The target was protein-tyrosine-phosphatase MKP1 from Arabidopsis thaliana.

Target sequence (residues unprefixed below): ECSKVADHIYVGGDAVAKDKSILKNNGITHILNCVGFICPEYFKSDFCYRSLWLQDSPSEDITSILYDVFDYFEDVREQSGRIFVHCCQGVSRSTSLVIAYLMWREGQSFDDAFQYVKSARGIADPNMGFACQLLQCQKRVHA

Starting antibody Fv (heavy chain H:, light chain L:, each numbered sequentially): VH: EVQLVESGGGLVQPGRSLRLSCTASGFTFSRAWMDWVRQAPGKGLEWVAEIRSSKDSYATYYAESVKGRFTISRDDSKSIVYLQMNSLRTEDTALYYCARLFYGEWYMDVWGKGTTVTVSS VL: DIQMTQSPSSVSASVGDRVTITCRASQSVSSYLNWYQQKPGKAPKLLIYYASNLQSGVPSRFSGSGSGTDFTLTISSLQPEDFASYFCQQGYSTPLTFGGGTKVEME

In silico complex, binder last:
């Protein structure tokens, strides 16, 4: 399922990532593939891709890449694009990045950003390590 | 004023090479996606090639009819996009346009005036 | 590759006439359909993008409609500067493909 979680940000899993008609019907222009070691760039010439290599593990460090991800989300927004962010199931990795972005861009607490994302995508469930990391960096991203 | 100016066209024999240039001005060239489109005499438009921006690692894409023979490249410091055309065929005879592509809805909002390539014995 | 078929190939019309040009895609292109105007010896000029959006600076007498496979460009009241060729282009799938064109000429 392709979930709109912000004005220019959509989230889903691999099933959506490999369905061009769903992506095009939602006006997707950019794709952030969180699992480049598993999922290929299915439609390289039809979209603008970025790939990350994130494990869904509490020990995976996501804070080191957040500002690069924020810059990318902002570049897409400034160009009036729509970005589809995916991992395998659209549960932990992709939703964690969007939660972090809402914290940074909107000044939301982790809890408020998480509830906002979860209201749009009910299966959103960052792993405990990602949640802890976002809580720990909340003060820095609100600066 | 946003402007694209092509050059480098001419008459060449089949099997020879030619390099086209397109000089851009009036916009942030380094962030733009740039395409080549050709129009054979009395015919419609055919998309030829595309090069994306540095943020997209300068990814390149080609029409099947030119793949392996044509190479698109760019020099952001000079605001120029190039089309290197090798192993030219009579079917490559056309007016070649440089265009700026808007990737949101995949349209070309700025076009040059074109440069003519004639491939003939 | 998505084939784009335009009709008619030409139309003779007078100033003030309503002109309708159609474009059919061989498979659905959603709303990724753009229209261009091309005058003799000139480069194409974008008129309509994403099926129905008017490009900045294009007169409101131009309009576009359709989705999926069938699209229409309408000139509500033809002006002298509108005698030209018109091309559709799909932006749904690479390679980008163009219709064969429709020449609008003075009766």
């Amino acid at each position: 399922e392709c979930s709109k979680v912000a004005d220019h940000i959509y989230v889903g899993g691999d099933a959506v990532a490999k369905d061009k008609s769903i992506l095009k019907n939602n006006g997707i222009t950019h794709i952030l593939n969180c699992v480049g070691f598993i999922c290929p760039e299915y439609f390289k010439s039809d979209f603008c891709y970025r790939s990350l290599w994130l494990q869904d593990s509490p020990s995976e460090d996501i804070t080191s890449i957040l500002y690069d991800v924020f810059d990318y989300f902002e570049d897409v927004r400034e160009q009036s694009g729509r970005i589809f962010v995916h991992c395998c199931q659209g549960v932990s990795r992709s939703t964690s990045l969007v939660i972090a972005y809402l914290m940074w861009r909107e000044g939301q607490s982790f809890d408020d950003a998480f509830q906002y994302v979860k209201s749009a995508r009910g299966i959103a469930d960052p792993n405990m390590g990602f949640a802890c990391q976002l809580l720990q960096c909340q003060k820095r991203v609100h600066a | 004023e946003v402007q694209l100016v092509e050059s480098g066209g001419g008459l060449v024999q089949p099997g020879r090479s030619l390099r086209l240039s397109c000089t851009a001005s009036g916009f942030t060239f380094s962030r733009a996606w740039m395409d080549w489109v050709r129009q054979a005499p009395g015919k419609g438009l055919e998309w030829v090639a595309e090069i994306r921006s540095s943020k997209d690692s300068y990814a390149t894409y080609y029409a099947e009819s030119v793949k392996g023979r044509f190479t698109i490249s760019r020099d952001d410091s000079k605001s120029i996009v190039y089309l290197q055309m090798n192993s030219l065929r009579t079917e490559d005879t056309a007016l070649y346009y440089c265009a700026r592509l808007f990737y949101g809805e995949w349209y070309m909002d700025v076009w040059g005036k074109g440069t003519t390539v004639t491939v003939s014995s | 590759d998505i084939q784009m078929t335009q009709s008619p190939s030409s139309v003779s019309a007078s100033v003030g006439d309503r002109v309708t040009i159609t474009c059919r895609a061989s498979q659905s292109v959603s709303s990724y359909l753009n229209w261009y105007q091309q005058k003799p010896g000139k480069a194409p000029k974008l008129l309509i993008y994403y099926a129905s959006n008017l490009q900045s600076g294009v007169p409101s007498r131009f309009s576009g409609s359709g989705s999926g496979t069938d699209f229409t460009l309408t000139i509500s009241s033809l002006q002298p500067e509108d005698f030209a060729s018109y091309f559709c282009q799909q932006g749904y799938s690479t390679p980008l493909t163009f219709g064969g064109g429709t020449k609008v000429e003075m009766e």

None of these binders was made or assayed; all structures and binding effects were computed.

The first trial combined H:A32S in CDR-H1 with H:S53N in CDR-H2, and predicted affinity held steady. Neither position made a steady contact with MKP1 before or after. Elsewhere, H:Trp33 lost its packing against Cys48, and H:Lys55 lost its backbone hydrogen bond to Arg50 and its packing against Asp75, at no apparent net cost. The starting design remained the current lead.

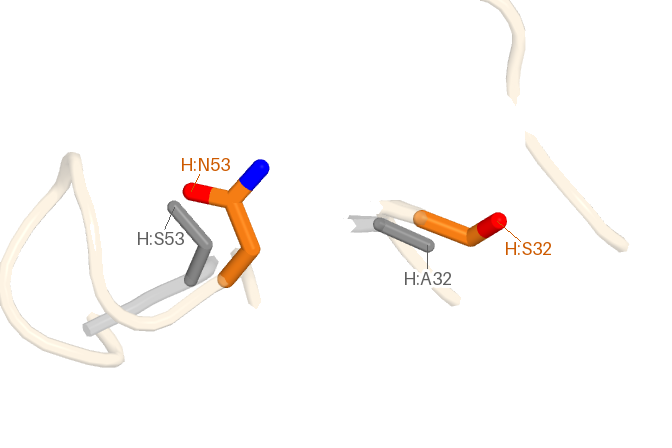
H:A32S and H:S53N, with old side chains gray and new ones orange; target residues, blue in close-ups, are too distant to appear here. The close-ups each come from a single predicted structure, whose polar contacts are dashed; the text goes by what most predictions agree on, which may be fewer bonds.

In trial 2, H:K55R in CDR-H2 made the Fv bind no differently in the prediction. The lysine had rested against Asp75 and formed a salt bridge with it, whereas the longer arginine paired with Glu78. H:Arg52 gained packing against Cys48, and H:Tyr103 lost it against His30. One acidic partner appeared to substitute for another, and the change was not kept.

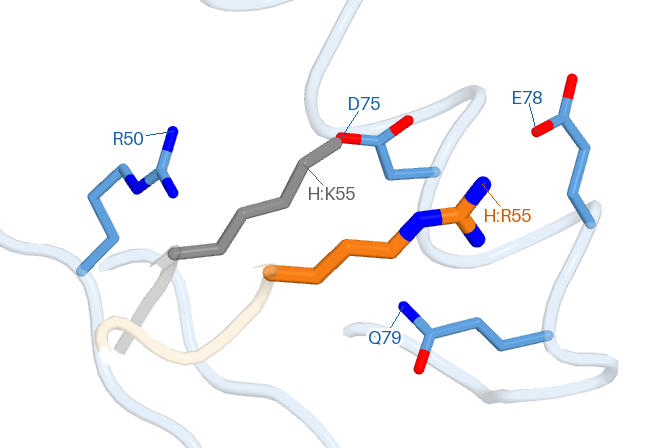
H:K55R with target residues Arg50, Asp75, Glu78 and Gln79.

The trial 3 mutant, H:G104N in CDR-H3, was classed as enhancing predicted affinity. Glycine had only grazed Thr29. Asparagine packed against that residue and hydrogen-bonded to the backbone of Ser80, suggesting that a polar side chain could usefully span these two target loops. The hydrogen bond from L:Thr94 to Ser45 also moved from the serine's backbone to its side chain. This variant became the current lead.

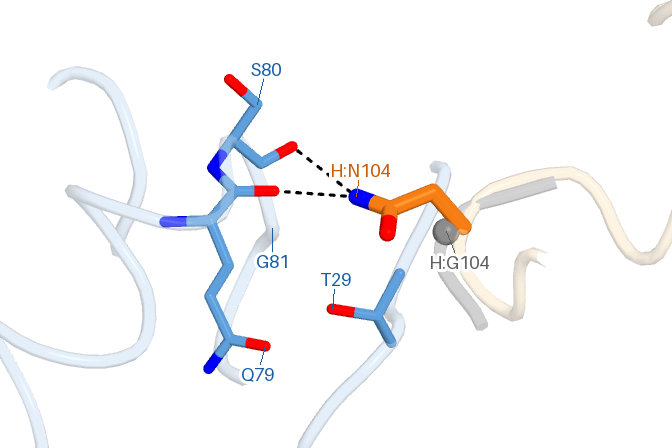
H:G104N with target residues Thr29, Gln79, Ser80 and Gly81.

When the binder carried the reversion H:N104G together with L:Y32W in CDR-L1, in trial 4, its predicted affinity fell. The tryptophan preserved the tyrosine's packing and backbone hydrogen bond at Lys24, and its larger ring also reached Gly27 and Thr29. However, glycine gave up the contacts of H:Asn104, H:Lys55 lost its salt bridge to Asp75, and H:Arg52 lost its bond to the Phe47 backbone. The reversion was a plausible cause, leaving the tryptophan's own effect unresolved. Neither change was kept.

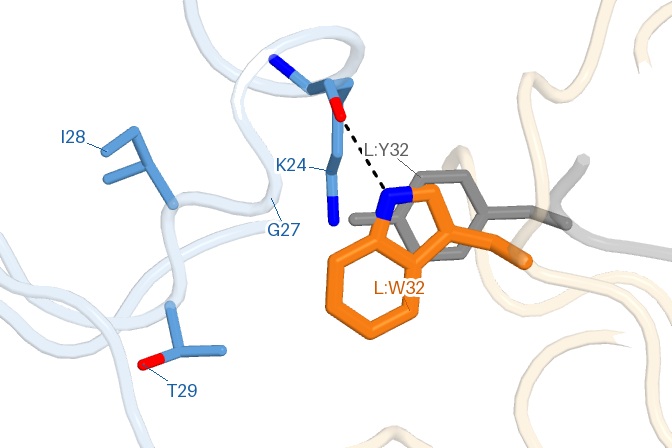
L:Y32W with target residues Lys24, Gly27, Ile28 and Thr29.

Trial 5 repeated H:A32S and H:S53N, now alongside H:Asn104, and the pair was predicted to make the Fv bind better. Neither residue engaged the target steadily, and no contact changed elsewhere, so the interface offered no explanation for the difference from the first trial. Both changes entered the current lead.

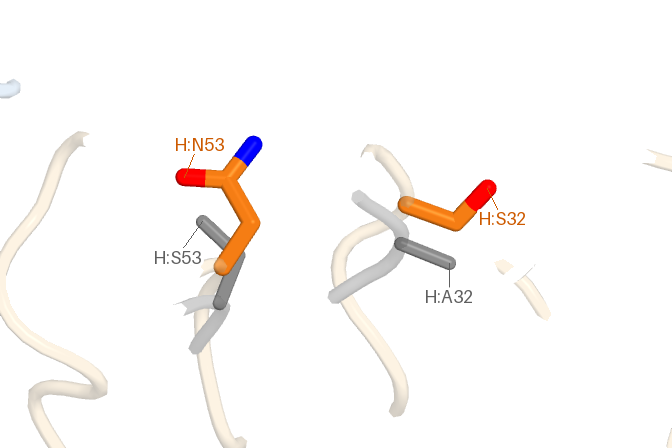
H:S53N and H:A32S, with no target residue near enough to be drawn.

The trial 6 mutant carried H:R31G in CDR-H1 with H:D56Y and H:A59Y in CDR-H2, and was predicted to be strongly affinity-reducing. Of the original residues, only H:Asp56 had a steady contact, against Cys48 on a target strand. The mutant could not be placed reliably on MKP1, so its contacts were uninterpretable. A bulky ring at H:56 may have crowded that strand, but this was not tested alone. The set was discarded.

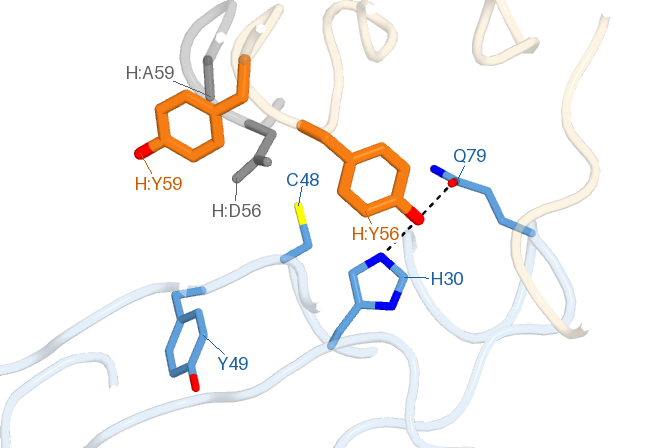
H:D56Y and H:A59Y with target residues His30, Cys48, Tyr49 and Gln79.

With H:R31N, H:K55N and H:Y103N, one in each heavy-chain CDR, predicted affinity fell sharply in trial 7. H:Tyr103 had lain against Thr29, His30 and Gln79 and hydrogen-bonded to the last, while H:Lys55 had paired with Asp75. H:Arg31 had no steady partner. No dependable binding mode emerged for the variant. Asparagine supplies neither a broad ring nor a positive charge, so either loss could have contributed. The current lead was retained.

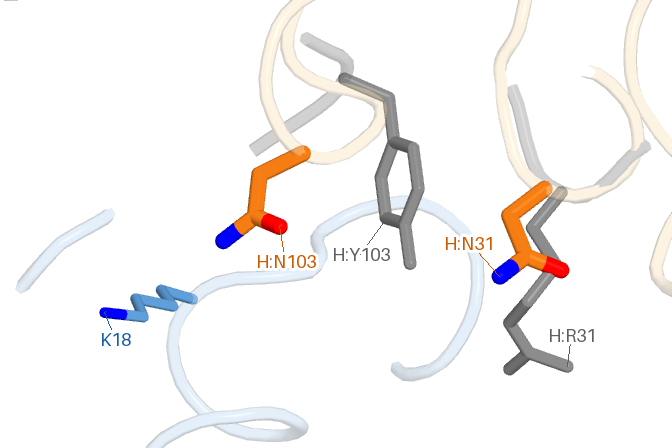
H:Y103N and H:R31N with target residue Lys18, the old binder overlaid on the new pose.

In trial 8, the reversions H:S32A and H:N53S, together with H:D56E, made modelled binding worse. Glutamate packed against Cys48 as aspartate had. H:Arg52 lost its bond to the Phe47 backbone and H:Tyr61 lost its hold on Lys44, although L:Tyr92 gained a bond to the Ser21 backbone. Because the variant undid a favorable pair of changes, the decline could not be assigned to glutamate. It was not carried forward.

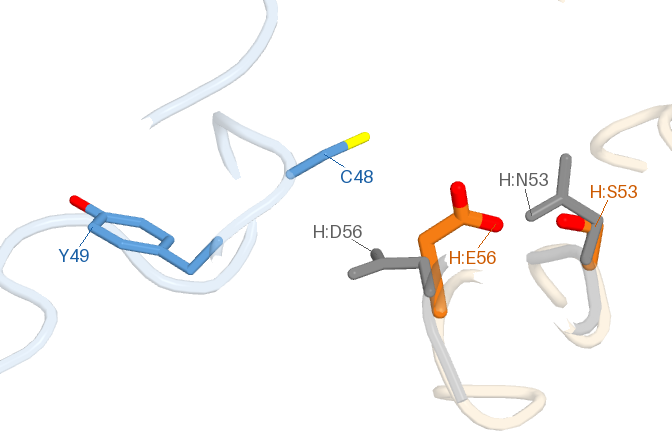
H:D56E and H:N53S with target residues Cys48 and Tyr49.

The trial 9 mutant joined H:S32A and H:N53S to H:F102Y in CDR-H3; its computed classification was affinity-reducing. Phenylalanine had made no steady contact, and tyrosine, with its added hydroxyl, only brushed Gln79 and Ser80. A salt bridge appeared between H:Arg31 and Glu78. These contacts did not explain the decline, which may again have reflected the reversions. The current lead was unchanged.

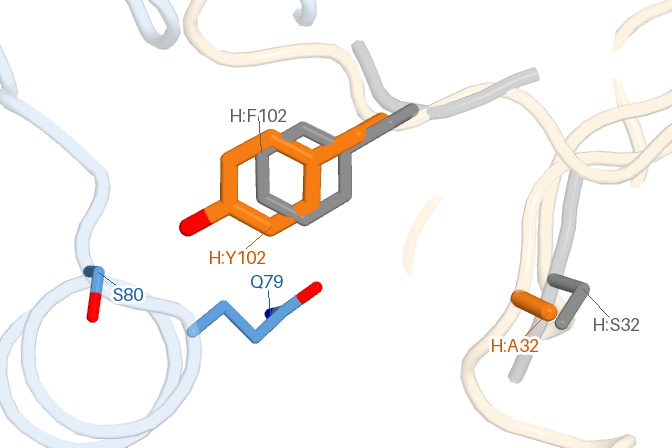
H:F102Y and H:S32A with target residues Gln79 and Ser80.

When trial 10 introduced H:R31G with the CDR-H2 changes H:S54K, H:D56E and H:A59Y, predicted affinity rose. Where alanine had made no steady contact, H:Tyr59 packed against and hydrogen-bonded to Lys44 on a target helix. Tyrosine suits lysine because its ring can lie along the aliphatic chain while its hydroxyl meets the amine. H:Glu56 kept the Cys48 contact, and H:31 and H:54 remained without steady partners. Elsewhere, H:Tyr103 traded Thr29 for Cys48, and L:Tyr32 lost its bond to the Lys24 backbone.

H:Tyr59 was a plausible contributor, though no variant isolated it. The presence of H:R31G and H:A59Y here also cast suspicion on H:D56Y in trial 6. All four changes entered the current lead.

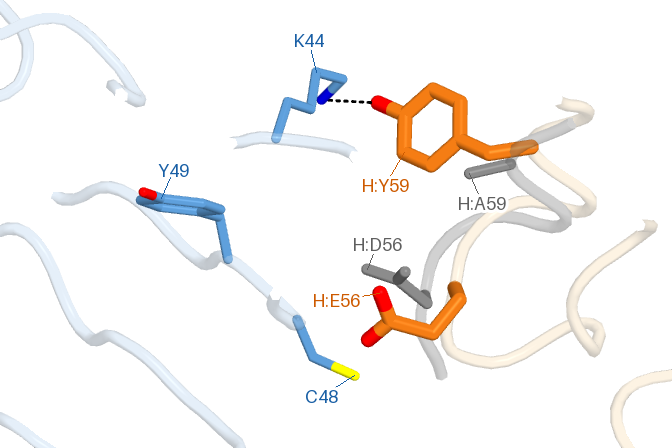
H:D56E and H:A59Y with target residues Lys44, Cys48 and Tyr49.

In trial 11, H:N104H was predicted to make the Fv bind slightly better. In the current lead, asparagine had packed against Thr29 and bonded to the backbones of both Gln79 and Ser80. Histidine kept the Thr29 and Gln79 interactions and replaced the Ser80 bond with packing. H:Tyr103 regained Thr29, and L:Tyr32 recovered its bond to Lys24. The imidazole may have fitted a little better by adding surface while remaining a hydrogen-bond donor. The change was adopted.

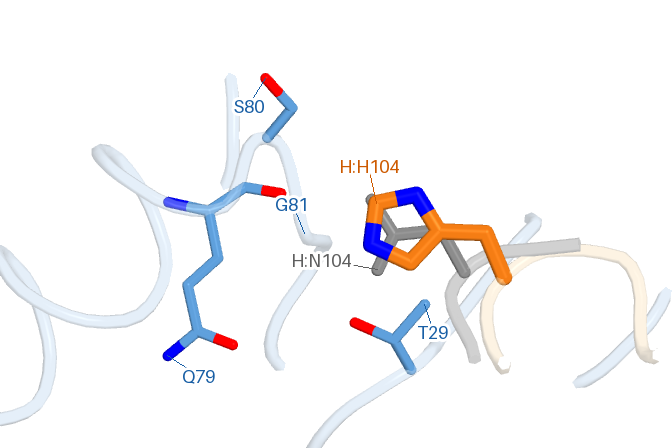
H:N104H with target residues Thr29, Gln79, Ser80 and Gly81.

The trial 12 mutant, with H:L101M and H:H104N in CDR-H3, was classed as reducing predicted affinity. Neither leucine nor methionine at H:101 engaged MKP1 steadily. Restoring asparagine reversed the contact changes of the preceding trial, and H:Tyr59 also lost its packing against Lys44. This agreed with a modest preference for histidine, although an indirect cost of methionine remained possible. Both changes were dropped.

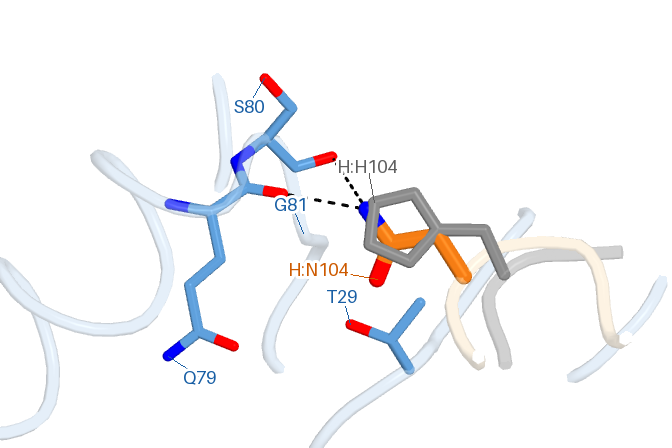
H:H104N with target residues Thr29, Gln79, Ser80 and Gly81.

With H:R52E in CDR-H2 and H:Y103L, H:H104V and H:W106Q in CDR-H3, the binder's predicted affinity fell steeply in trial 13. H:Arg52 had hydrogen-bonded to the backbones of Lys44, Ser45 and Phe47, a donor role that glutamate cannot fill. The other changes removed the rings that had covered the patch around Thr29 and, in the case of H:Trp106, rested against Asp46. The variant had no trustworthy placement, and the loss could not be apportioned among the four. None was kept.

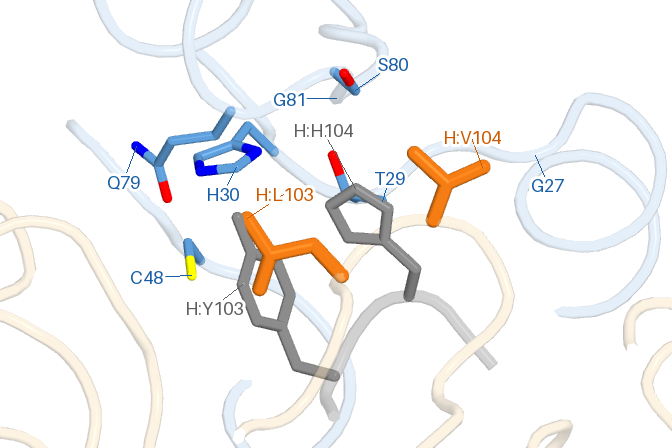
H:H104V and H:Y103L with target residues including Thr29, His30, Cys48, Gln79 and Ser80.

Trial 14 combined H:S57Y in CDR-H2, the framework changes H:Y61W and H:E64D, L:S28D in CDR-L1 and L:N53E in CDR-L2, which together made modelled binding slightly better. H:Tyr61 had bonded to the Lys44 backbone and packed against Ser45; tryptophan gave up that bond but lay against both residues. H:Tyr57 made only glancing contact with Arg50, and the other three positions had no steady partners. The L:Thr94 bond returned to the Ser45 backbone. Broader coverage of this helix may have helped, but no single change could be credited. All five entered the current lead.

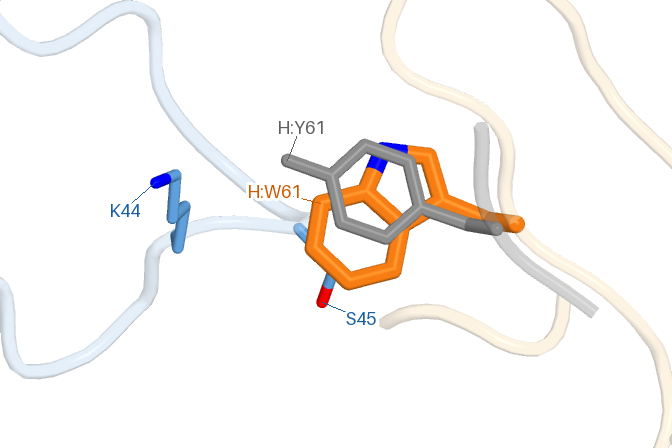
H:Y61W with target residues Lys44 and Ser45.

The trial 15 mutant, H:R52A with H:E56W and H:H104T, was computed to be strongly affinity-reducing. Alanine could not supply the arginine's bonds to the target backbone, tryptophan added bulk where glutamate had met Cys48, and threonine lacked the histidine's reach across Thr29 and Ser80. Any of these could have mattered, and the modelled complex was too uncertain to distinguish them. The current lead stood.

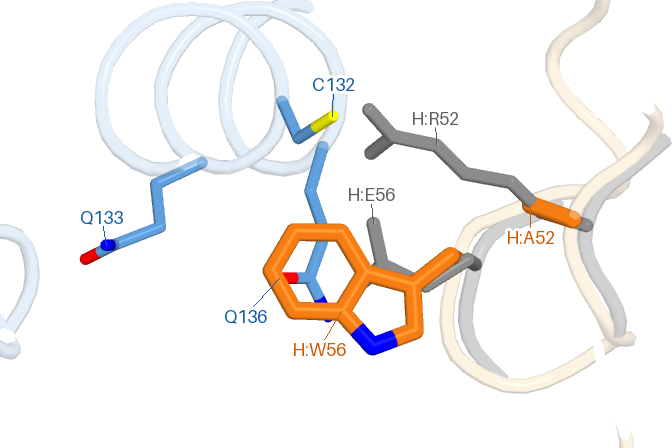
H:E56W and H:R52A with target residues Cys132, Gln133 and Gln136, the old binder overlaid on the new pose.

When the binder carried H:M108F in CDR-H3, L:S30T in CDR-L1 and the reversion L:E53N, in trial 16, its expected affinity stayed about level. L:Ser30 had hydrogen-bonded to Asn25, whereas threonine, with its extra methyl, packed against it. L:Tyr92 added packing against Ser21, and H:108 and L:53 had no steady contacts in either form. The site at Asn25 appeared to accept either small side chain. The changes were not adopted.

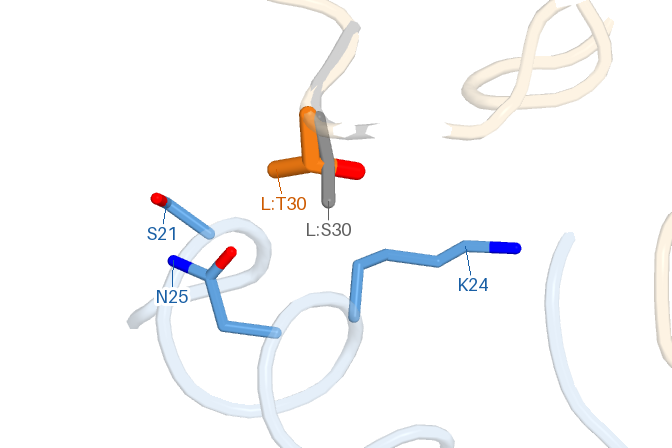
L:S30T with target residues Ser21, Lys24 and Asn25.

In trial 17, H:W33F in CDR-H1 made no appreciable difference to predicted binding. Tryptophan had packed against Cys48, which the smaller phenylalanine scarcely reached. H:Tyr103 gained a hydrogen bond to His30 but left Thr29, while H:His104 exchanged its Gln79 backbone bond and Ser80 contact for packing against Gln79. Either the indole contributed little or these adjustments compensated for it. H:Trp33 was retained.

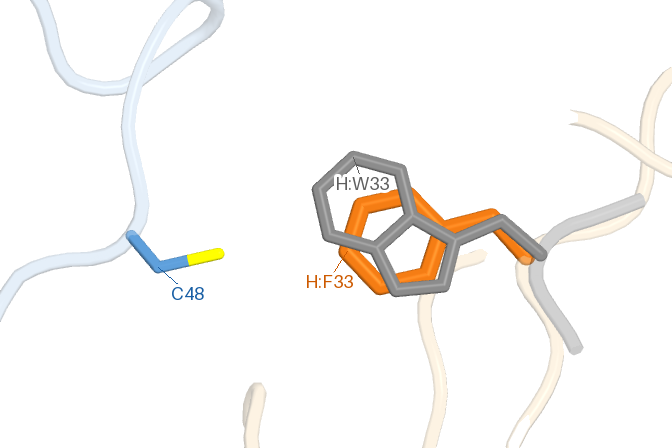
H:W33F with target residue Cys48.

The best design overall was that of trial 14, which was predicted to bind far better than the start and had a confidently modelled interface. It carried H:R31G, H:A32S, H:S53N, H:S54K, H:D56E, H:S57Y, H:A59Y, H:Y61W, H:E64D, H:G104H, L:S28D and L:N53E.

Final design: VH: EVQLVESGGGLVQPGRSLRLSCTASGFTFSGSWMDWVRQAPGKGLEWVAEIRNKKEYYYTWYADSVKGRFTISRDDSKSIVYLQMNSLRTEDTALYYCARLFYHEWYMDVWGKGTTVTVSS VL: DIQMTQSPSSVSASVGDRVTITCRASQDVSSYLNWYQQKPGKAPKLLIYYASELQSGVPSRFSGSGSGTDFTLTISSLQPEDFASYFCQQGYSTPLTFGGGTKVEME

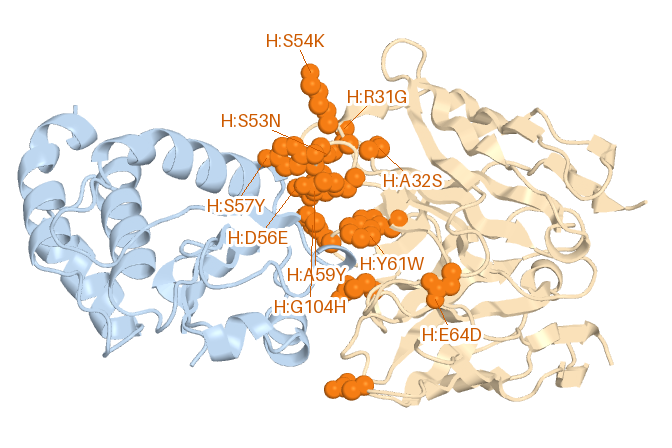
The final complex, with MKP1 pale blue, the binder pale orange and side chains that differ from the start as orange spheres.

Overall, the predictions favored a binder that meets MKP1 with rings and hydrogen-bond donors, often aimed at exposed backbone. The clearest preference was at H:104, facing Thr29, Gln79 and Ser80, where asparagine surpassed glycine and histidine did slightly better still. Beside it, H:Tyr103 covered Thr29, His30 and Cys48 and bonded to Gln79. Along Lys44 to Cys48, the favored arrangement had arginine at H:52 for the backbone, aromatics at H:59, H:61 and H:106, and an acidic residue at H:56, although that evidence came from combined changes. The light chain held the stretch from Lys20 to Asn25 with L:Tyr32, L:Tyr92 and small hydroxyl side chains at L:30 and L:93, while L:Thr94 bonded to Ser45 and Asp46; L:92 to L:94 were never varied.

Conservative changes at H:33, H:55 and L:30 appeared tolerable. The predictions argued for keeping H:Ser32 and H:Asn53 despite their lack of steady contacts, and for avoiding combinations that remove H:Arg52, strip the rings from CDR-H3 or put a bulky aromatic at H:56.